# Antibody substitutions against the acetyltransferase YitI

The target is YitI, a bacterial acetyltransferase of the GNAT family.

Target sequence: MIKEITAQETLLVRNLVLRPGKLVETCSFDGDNLEQTKHFGYYEGKKIVGIVSVYKNKNSTFKSPNQYQVRGMAILEEFQEKGFGKLLMKHCKDYLISNQASLIWFNAREAAVPFYEKLGYTKNGLPFAIANVGIHFLMFKNL

Starting antibody Fv, numbered sequentially along each chain: VH: QVQLVQSGAEVKKPGASVKVSCKAFGYTFTDYMIHWVRQAPGQGLEWVGWIYADNGRTNYAQKFQGRVTMTRDTSISTAYMELSRLRSDDTAVYYCARNGDQNHGFAIWGQGTMVTVSS VL: DIQMTQSPSSVSASVGDRVTIACRASESILGFVNWYQQRPGKAPQLLIYAADYLESGVPSRFSGSGSGTDFTLTINSLQPEDFATYYCQQNYKSPKTFGGGTKLEIK

Predicted structure:
Amino acid sequence: MIKEITAQETLLVRNLVLRPGKLVETCSFDGDNLEQTKHFGYYEGKKIVGIVSVYKNKNSTFKSPNQYQVRGMAILEEFQEKGFGKLLMKHCKDYLISNQASLIWFNAREAAVPFYEKLGYTKNGLPFAIANVGIHFLMFKNL
Amino acid sequence: QVQLVQSGAEVKKPGASVKVSCKAFGYTFTDYMIHWVRQAPGQGLEWVGWIYADNGRTNYAQKFQGRVTMTRDTSISTAYMELSRLRSDDTAVYYCARNGDQNHGFAIWGQGTMVTVSS
Amino acid sequence: DIQMTQSPSSVSASVGDRVTIACRASESILGFVNWYQQRPGKAPQLLIYAADYLESGVPSRFSGSGSGTDFTLTINSLQPEDFATYYCQQNYKSPKTFGGGTKLEIK
């Protein structure tokens, strides 16, 4: 089941998957507590096993007036390859459509690009490096 | 092969200072924090603080603020903890520890350094 | 500071028994609990991280559970090498406080 969760409730999965071995204090993202930011968790029983967050952020590459950025997509290792990422992304999209968003964008790791393309997201431009993270593509979808 | 090796036991008088070293082997020292934990004889574990090896930032438990200083020398992959104005109740084994590669638990511990404070 | 209250302070058990050790945080720490084993004269060793993840090389008879404020460490089928002192630790906020310990004695 996918539910809206707090920024605090994302921290364990962010820590284990996105920042392994780092202090919990480093797992917060800018804008986590803003009113227009939403966090979603995929539950297996009482345990959150997957997360994603959406932020009202503009990317200057796009002209659309009501843009949202997806960040922090993460699934616990033992629950990967079960379609949970697809369900979380679909939930984000449906939520944002119902809230009059005109565009979703995010920076996708190179290895994840095929996954997002199958969900209908499009690459924009050339790949770029994020320091200490690797090669990424800007991806988007008009809503 | 990942290990932390600490300096030897120390005997000090009240009012003195002690500086314990913790040398890292088998990993990139600057990628991790070093935590310091102490244990008085027959007692439990007490967290003292951490130092981030990359930039030297520290965080100390309030109990030790003003008496503890943590430093590091990245050229020799070594962290230090100095405790000043020693009291008899500072007698303890002092450990350094590092988190695991993929978790926040303290997976790697030094062997401990006994610090004895007596008149 | 987040206080970690550990119980019991000691327990005597026989080889083959199931032992459960409890740890309660003074405020929610979500699942940021580690468990350590310390044998006499040795440094602590990590058993469990993130409440219920087993550290590499730790026998499967050890398990952790809980969330929020209440956590447990369970040892199924106690072995002679398991006599030691066990500590919980919260790693949610600094200072990263430990519980008072549970001494496990094997009869």

The structures and binding effects described here may be plausible, but all are computed and none is measured.

## VH N99W

What does tryptophan do at VH 99, in CDR-H3? The design ranks worse than the start. VH N99 rests against target G21 and hydrogen-bonds to its backbone, while the variant has no reliable pose. The indole may be too bulky for such a close approach to the target loop.

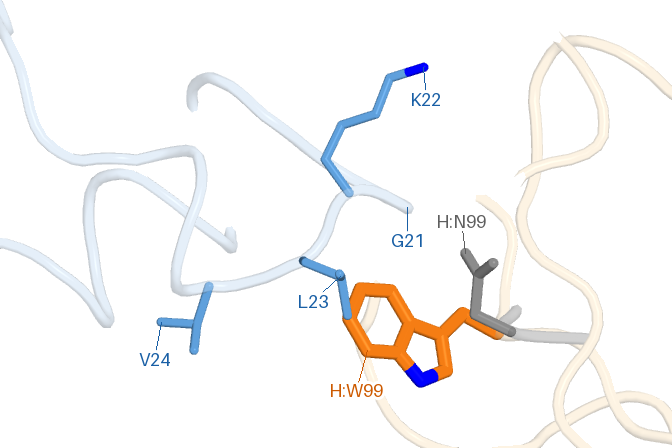
VH N99W near target G21, K22, L23 and V24, with the old side chain in gray, the new one in orange and target residues in blue. Throughout, dashed lines are the polar contacts of just the one model drawn; a bond that most other predictions lack is treated as absent in the text.

## VL K96F

Can phenylalanine replace the lysine at VL 96, in CDR-L3? Predicted binding is reduced relative to the start. VL K96 forms a salt bridge with target E25, which an uncharged ring cannot do. That loss is a likely cause, though the phenylalanine's placement is uncertain.

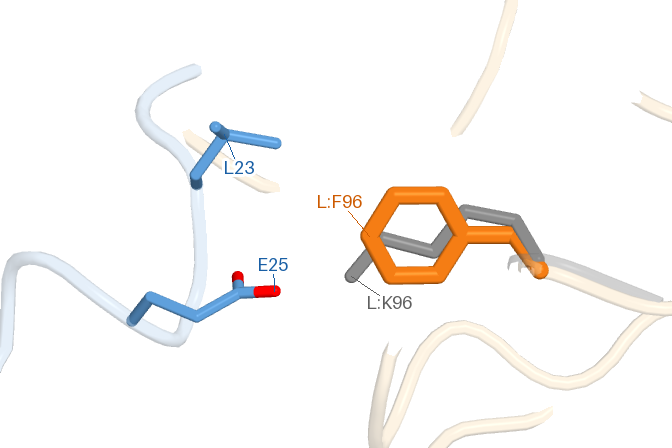
VL K96F, overlaid on the earlier design's pose, with target L23 and E25.

## VH N99D

How does aspartate fare at VH 99? It ranks lower than the start, with no dependable pose. Aspartate is about the size of asparagine, but it is charged and lacks the amide's hydrogen-bond donor. Together with the tryptophan result, this suggests that the backbone of target G21 favors a small, neutral partner.

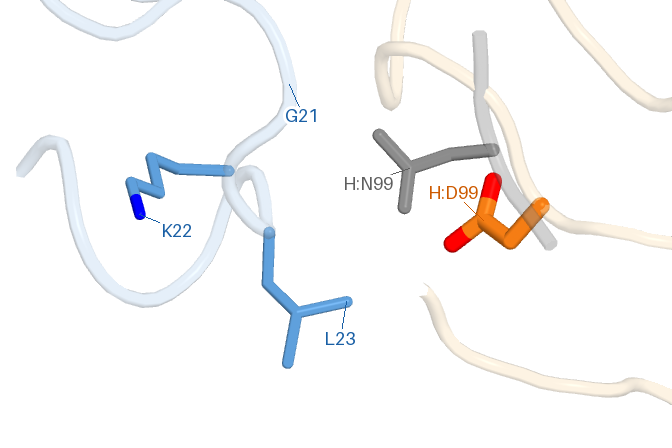
VH N99D beside target G21, K22 and L23.

## VL F32Y

What if VL F32, in CDR-L1, becomes tyrosine? The substitution is predicted to be damaging. In the start, the phenylalanine nestles among target L11, L12, N15 and V24. The tyrosine cannot be placed with confidence, but burying its hydroxyl in this largely nonpolar patch could be costly.

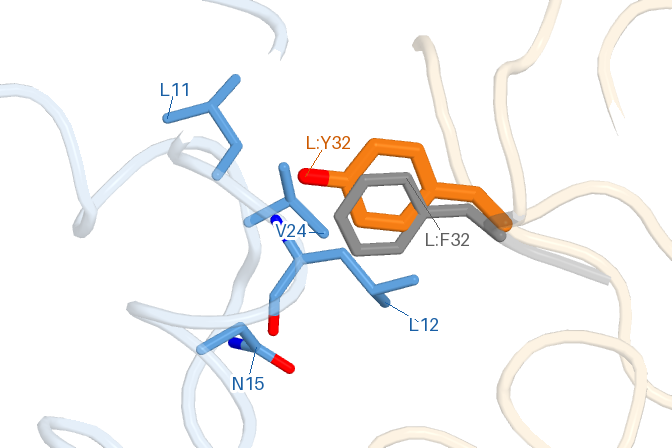
VL F32Y, overlaid on the earlier design's pose, among target L11, L12, N15 and V24.

## VL A50E

Does glutamate suit VL 50, in CDR-L2? Predicted affinity is lower than for the start. The small methyl group of VL A50 lies against target L16. A longer, charged side chain is probably a poor neighbor for that leucine, although the variant's own contacts are unresolved.

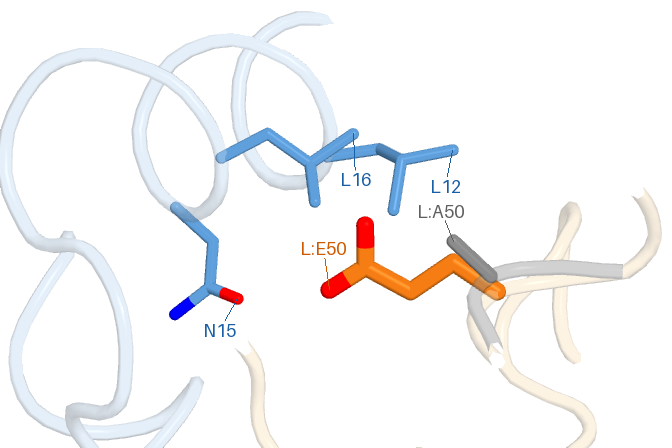
VL A50E, overlaid on the earlier design's pose, with target L12, N15 and L16.

## VH N103E

What happens when VH N103, in CDR-H3, becomes glutamate? This design ranks worse than the start. The asparagine only grazes target P20 and G21, and the variant yields no trustworthy pose, so the contacts do not explain the decline.

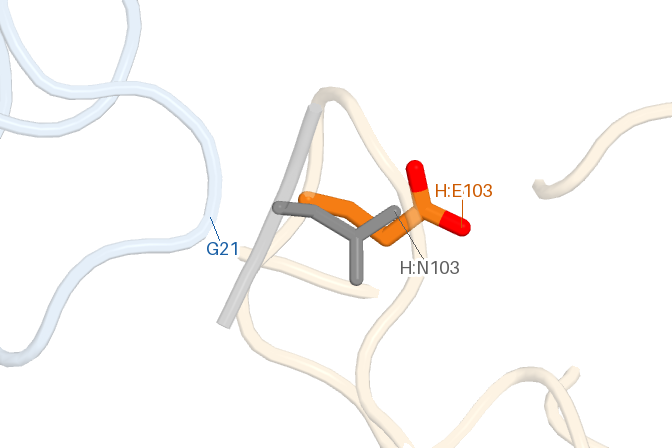
VH N103E near target G21.

## VL F32W

How does tryptophan compare with phenylalanine at VL 32? Predicted binding is reduced. The original ring's fit against target L11, L12, N15 and V24 gives way to an uncertain pose. Both tyrosine and tryptophan add size and a polar group, so either property may be unwelcome here.

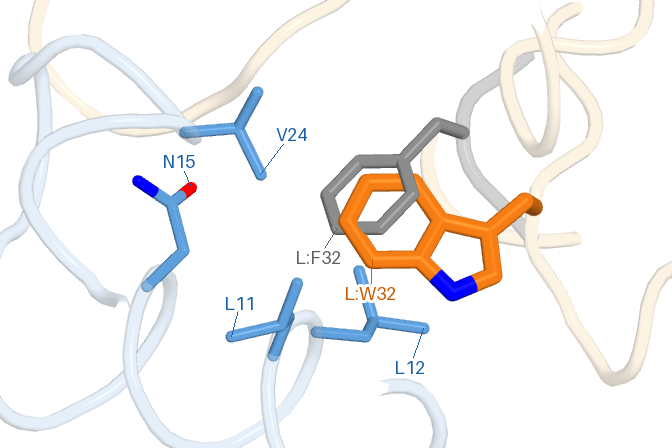
VL F32W among target L11, L12, N15 and V24.

## VL Y92W

What about tryptophan in place of VL Y92, in CDR-L3? It ranks lower, and the start remains the running best. The tyrosine leans on target V24. A larger ring might disturb that contact in this background, but without a reliable pose the cause is unclear.

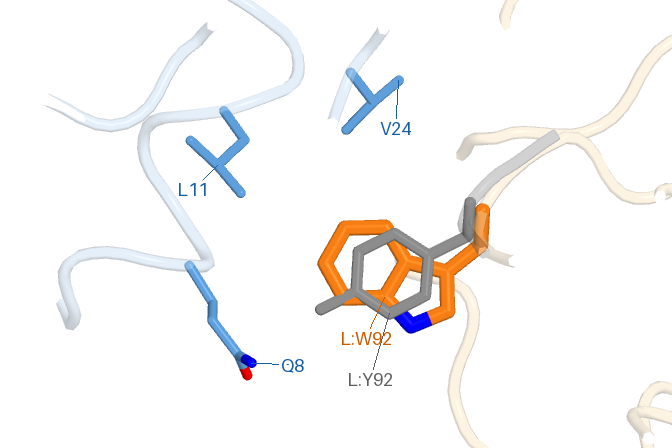
VL Y92W with target Q8, L11 and V24.

## VH H104I

What does isoleucine do at VH 104, in CDR-H3? The design ranks far better and becomes the running best. VH H104 hydrogen-bonds to target N15, whereas the isoleucine settles against G21 and K22 in the target loop. A branched, nonpolar side chain seems to fit this surface well enough to outweigh the lost hydrogen bond. Elsewhere, the salt bridge between VL K96 and target E25 disappears.

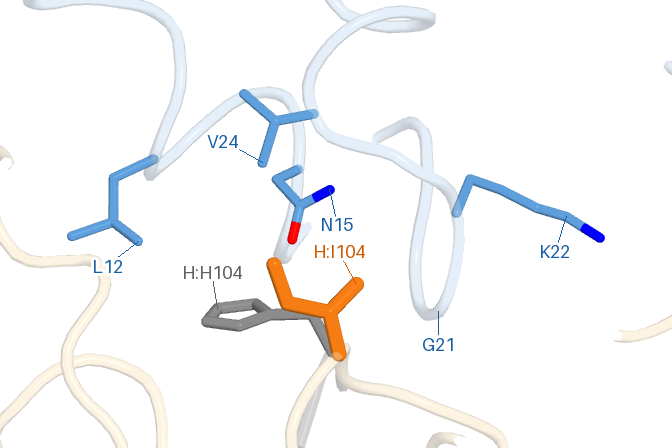
VH H104I with target L12, N15, G21, K22 and V24.

## VL K96F alongside VH I104

How does VL K96F fare with VH I104 in place? Predicted affinity is higher, and the substitution is carried forward. In this background the lysine only brushes target E25, while the phenylalanine makes hydrophobic contact with target L23.

The same substitution is predicted to be damaging in the start, where the lysine has a salt bridge to lose. With that bridge already gone, the ring probably gains its contact at little cost.

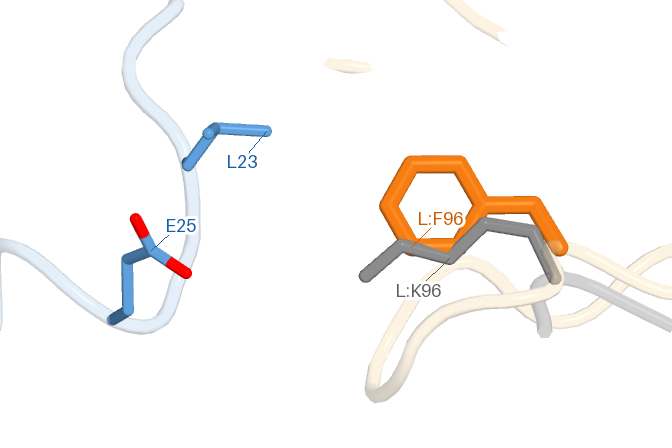
VL K96F beside target L23 and E25.

## VL Y53H

Can histidine stand in for VL Y53, in CDR-L2? The design ranks lower than the running best. The tyrosine lies against target L16 and E78 and hydrogen-bonds to E78. Histidine keeps the bond but gives up the packing, which suggests that the larger ring matters in its own right. Target Q8 also loses its contact with VL L30 and its hydrogen bond with VL Y92, so the cost may not be purely local.

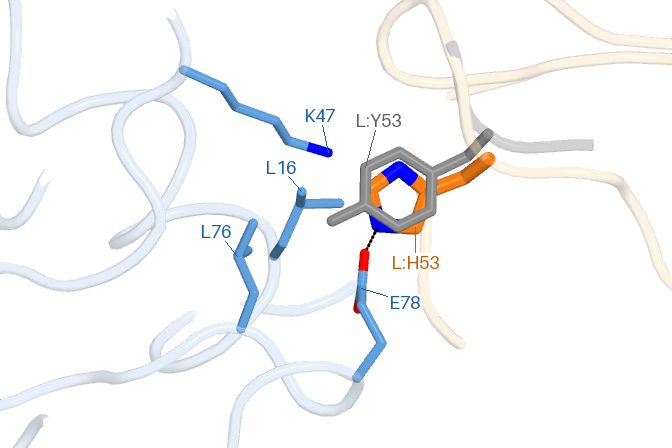
VL Y53H with target L16, K47, L76 and E78.

## VH G100P

What if proline replaces VH G100, in CDR-H3? Predicted binding is greatly reduced. The glycine makes only glancing contact with target G21, and the proline variant has no credible pose. Proline restricts the backbone and removes its amide hydrogen, so it may distort the loop that positions VH N99 and I104.

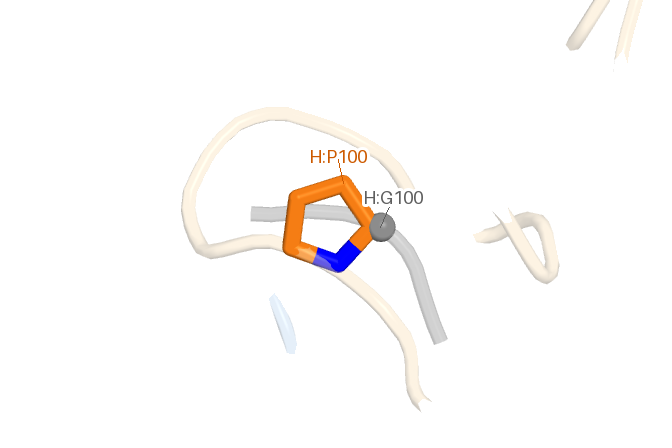
VH G100P, with no target residue close enough to be drawn.

## VH N103Y

How does tyrosine fare at VH 103? It is predicted to be tolerated, ranking about level with the running best, and is not carried forward. Like the asparagine, it hardly reaches target G21. A hydrogen bond appears between the backbones of VH Q102 and target G21, but brings no evident advantage.

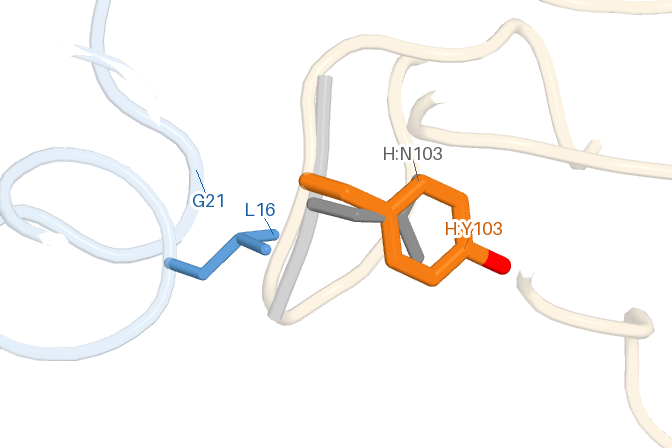
VH N103Y near target L16 and G21.

## VH M33Y

What follows when VH M33, in CDR-H1, becomes tyrosine? Predicted binding is improved, and the substitution joins VH I104 and VL F96 in the running best. The methionine contacts target L23, while the tyrosine spans both K22 and L23. In addition, VH Y52 gains a hydrogen bond to target K22, and VH I104 now reaches target L23. The broad, rigid ring may help seat the target loop against these neighbors.

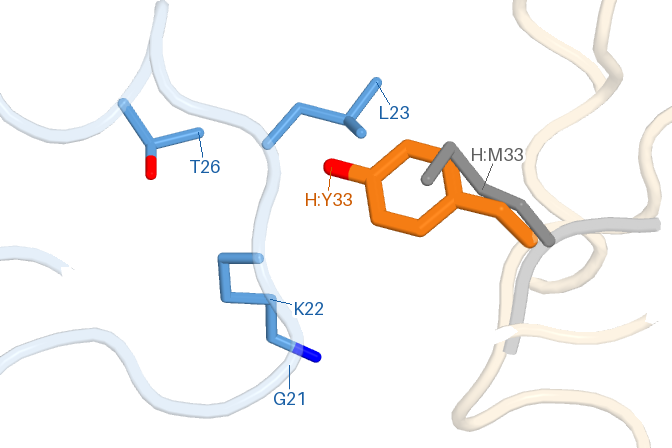
VH M33Y with target G21, K22, L23 and T26.

## VH N103E alongside VH Y33, VH I104 and VL F96

What does VH N103E do in this background? The design ranks far worse than the running best. Neither asparagine nor glutamate makes much contact with target G21, but VH I104 loses its packing against target G21, K22 and L23.

Tyrosine is tolerated at this position and glutamate ranks worse in both backgrounds, so charge is a likelier cause than size. An acidic group here may shift CDR-H3 relative to the target loop.

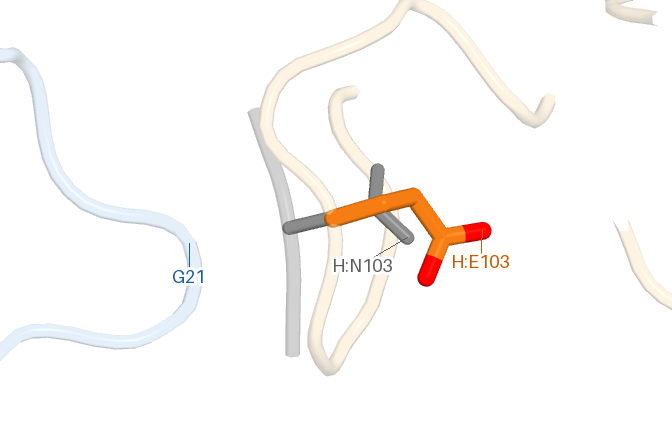
VH N103E beside target G21.

## VL Y92W alongside VH Y33, VH I104 and VL F96

How does VL Y92W fare in this background? Predicted binding is essentially unchanged, so the running best keeps its tyrosine. Tryptophan retains the contact with target V24 and extends to Q8 and L11, while VL L30 loses its own contact with target L11. The gain and loss may cancel, though they do not explain why the same substitution ranks lower in the start.

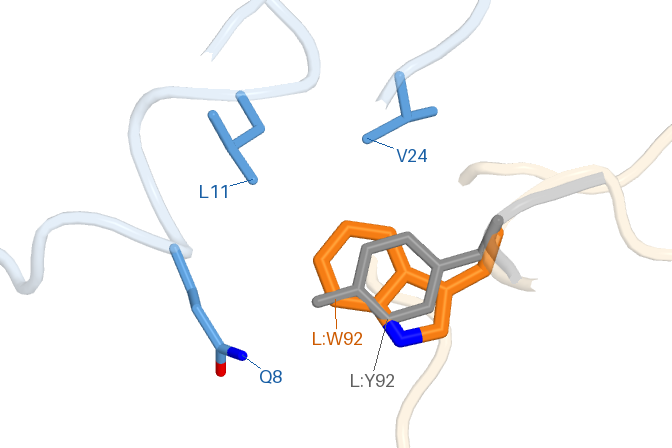
VL Y92W among target Q8, L11 and V24.

## The overall best: VH M33Y, VH H104I and VL K96F

The design with these substitutions ranks far better than the start, and its interface is predicted with confidence.

Final sequence: VH: QVQLVQSGAEVKKPGASVKVSCKAFGYTFTDYYIHWVRQAPGQGLEWVGWIYADNGRTNYAQKFQGRVTMTRDTSISTAYMELSRLRSDDTAVYYCARNGDQNIGFAIWGQGTMVTVSS VL: DIQMTQSPSSVSASVGDRVTIACRASESILGFVNWYQQRPGKAPQLLIYAADYLESGVPSRFSGSGSGTDFTLTINSLQPEDFATYYCQQNYKSPFTFGGGTKLEIK

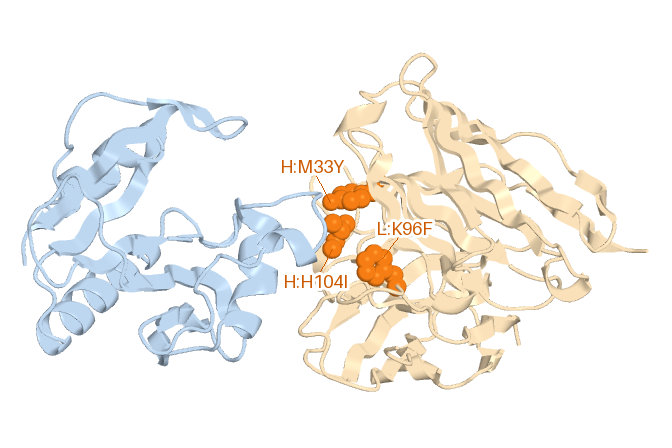
The whole final complex, with the target in pale blue, the binder in pale orange and the side chains of VH Y33, VH I104 and VL F96 as orange spheres.

## What YitI wants from a binder

The predictions favor nonpolar and aromatic side chains around the target loop from G21 to L23, where every retained substitution makes contact. Branched VH I104 lies along this stretch, and the rings of VH Y33, VH W50 and VL F96 gather around target L23. Polar groups complete the fit: VH N99 offers a neutral amide to the backbone of target G21, and VH Y52 hydrogen-bonds to target K22.

On the neighboring helical surface, the predictions favor the existing residues. These are phenylalanine at VL 32 against target L11, L12, N15 and V24, a small alanine at VL 50 against target L16, and tyrosine at VL 53 across target L16 and E78. Tyrosine is sufficient at VL 92, beside target V24. The final model also has salt bridges from VL D52 to target K47 and from VH R57 to target E25, though no substitution tests them.

The predictions argue against glutamate at VL 50 or VH 103, tryptophan or aspartate at VH 99, larger and more polar rings at VL 32, and histidine at VL 53. They also favor glycine over proline at VH 100: even CDR-H3 residues that scarcely meet the target appear to matter, probably because they position the side chains that do.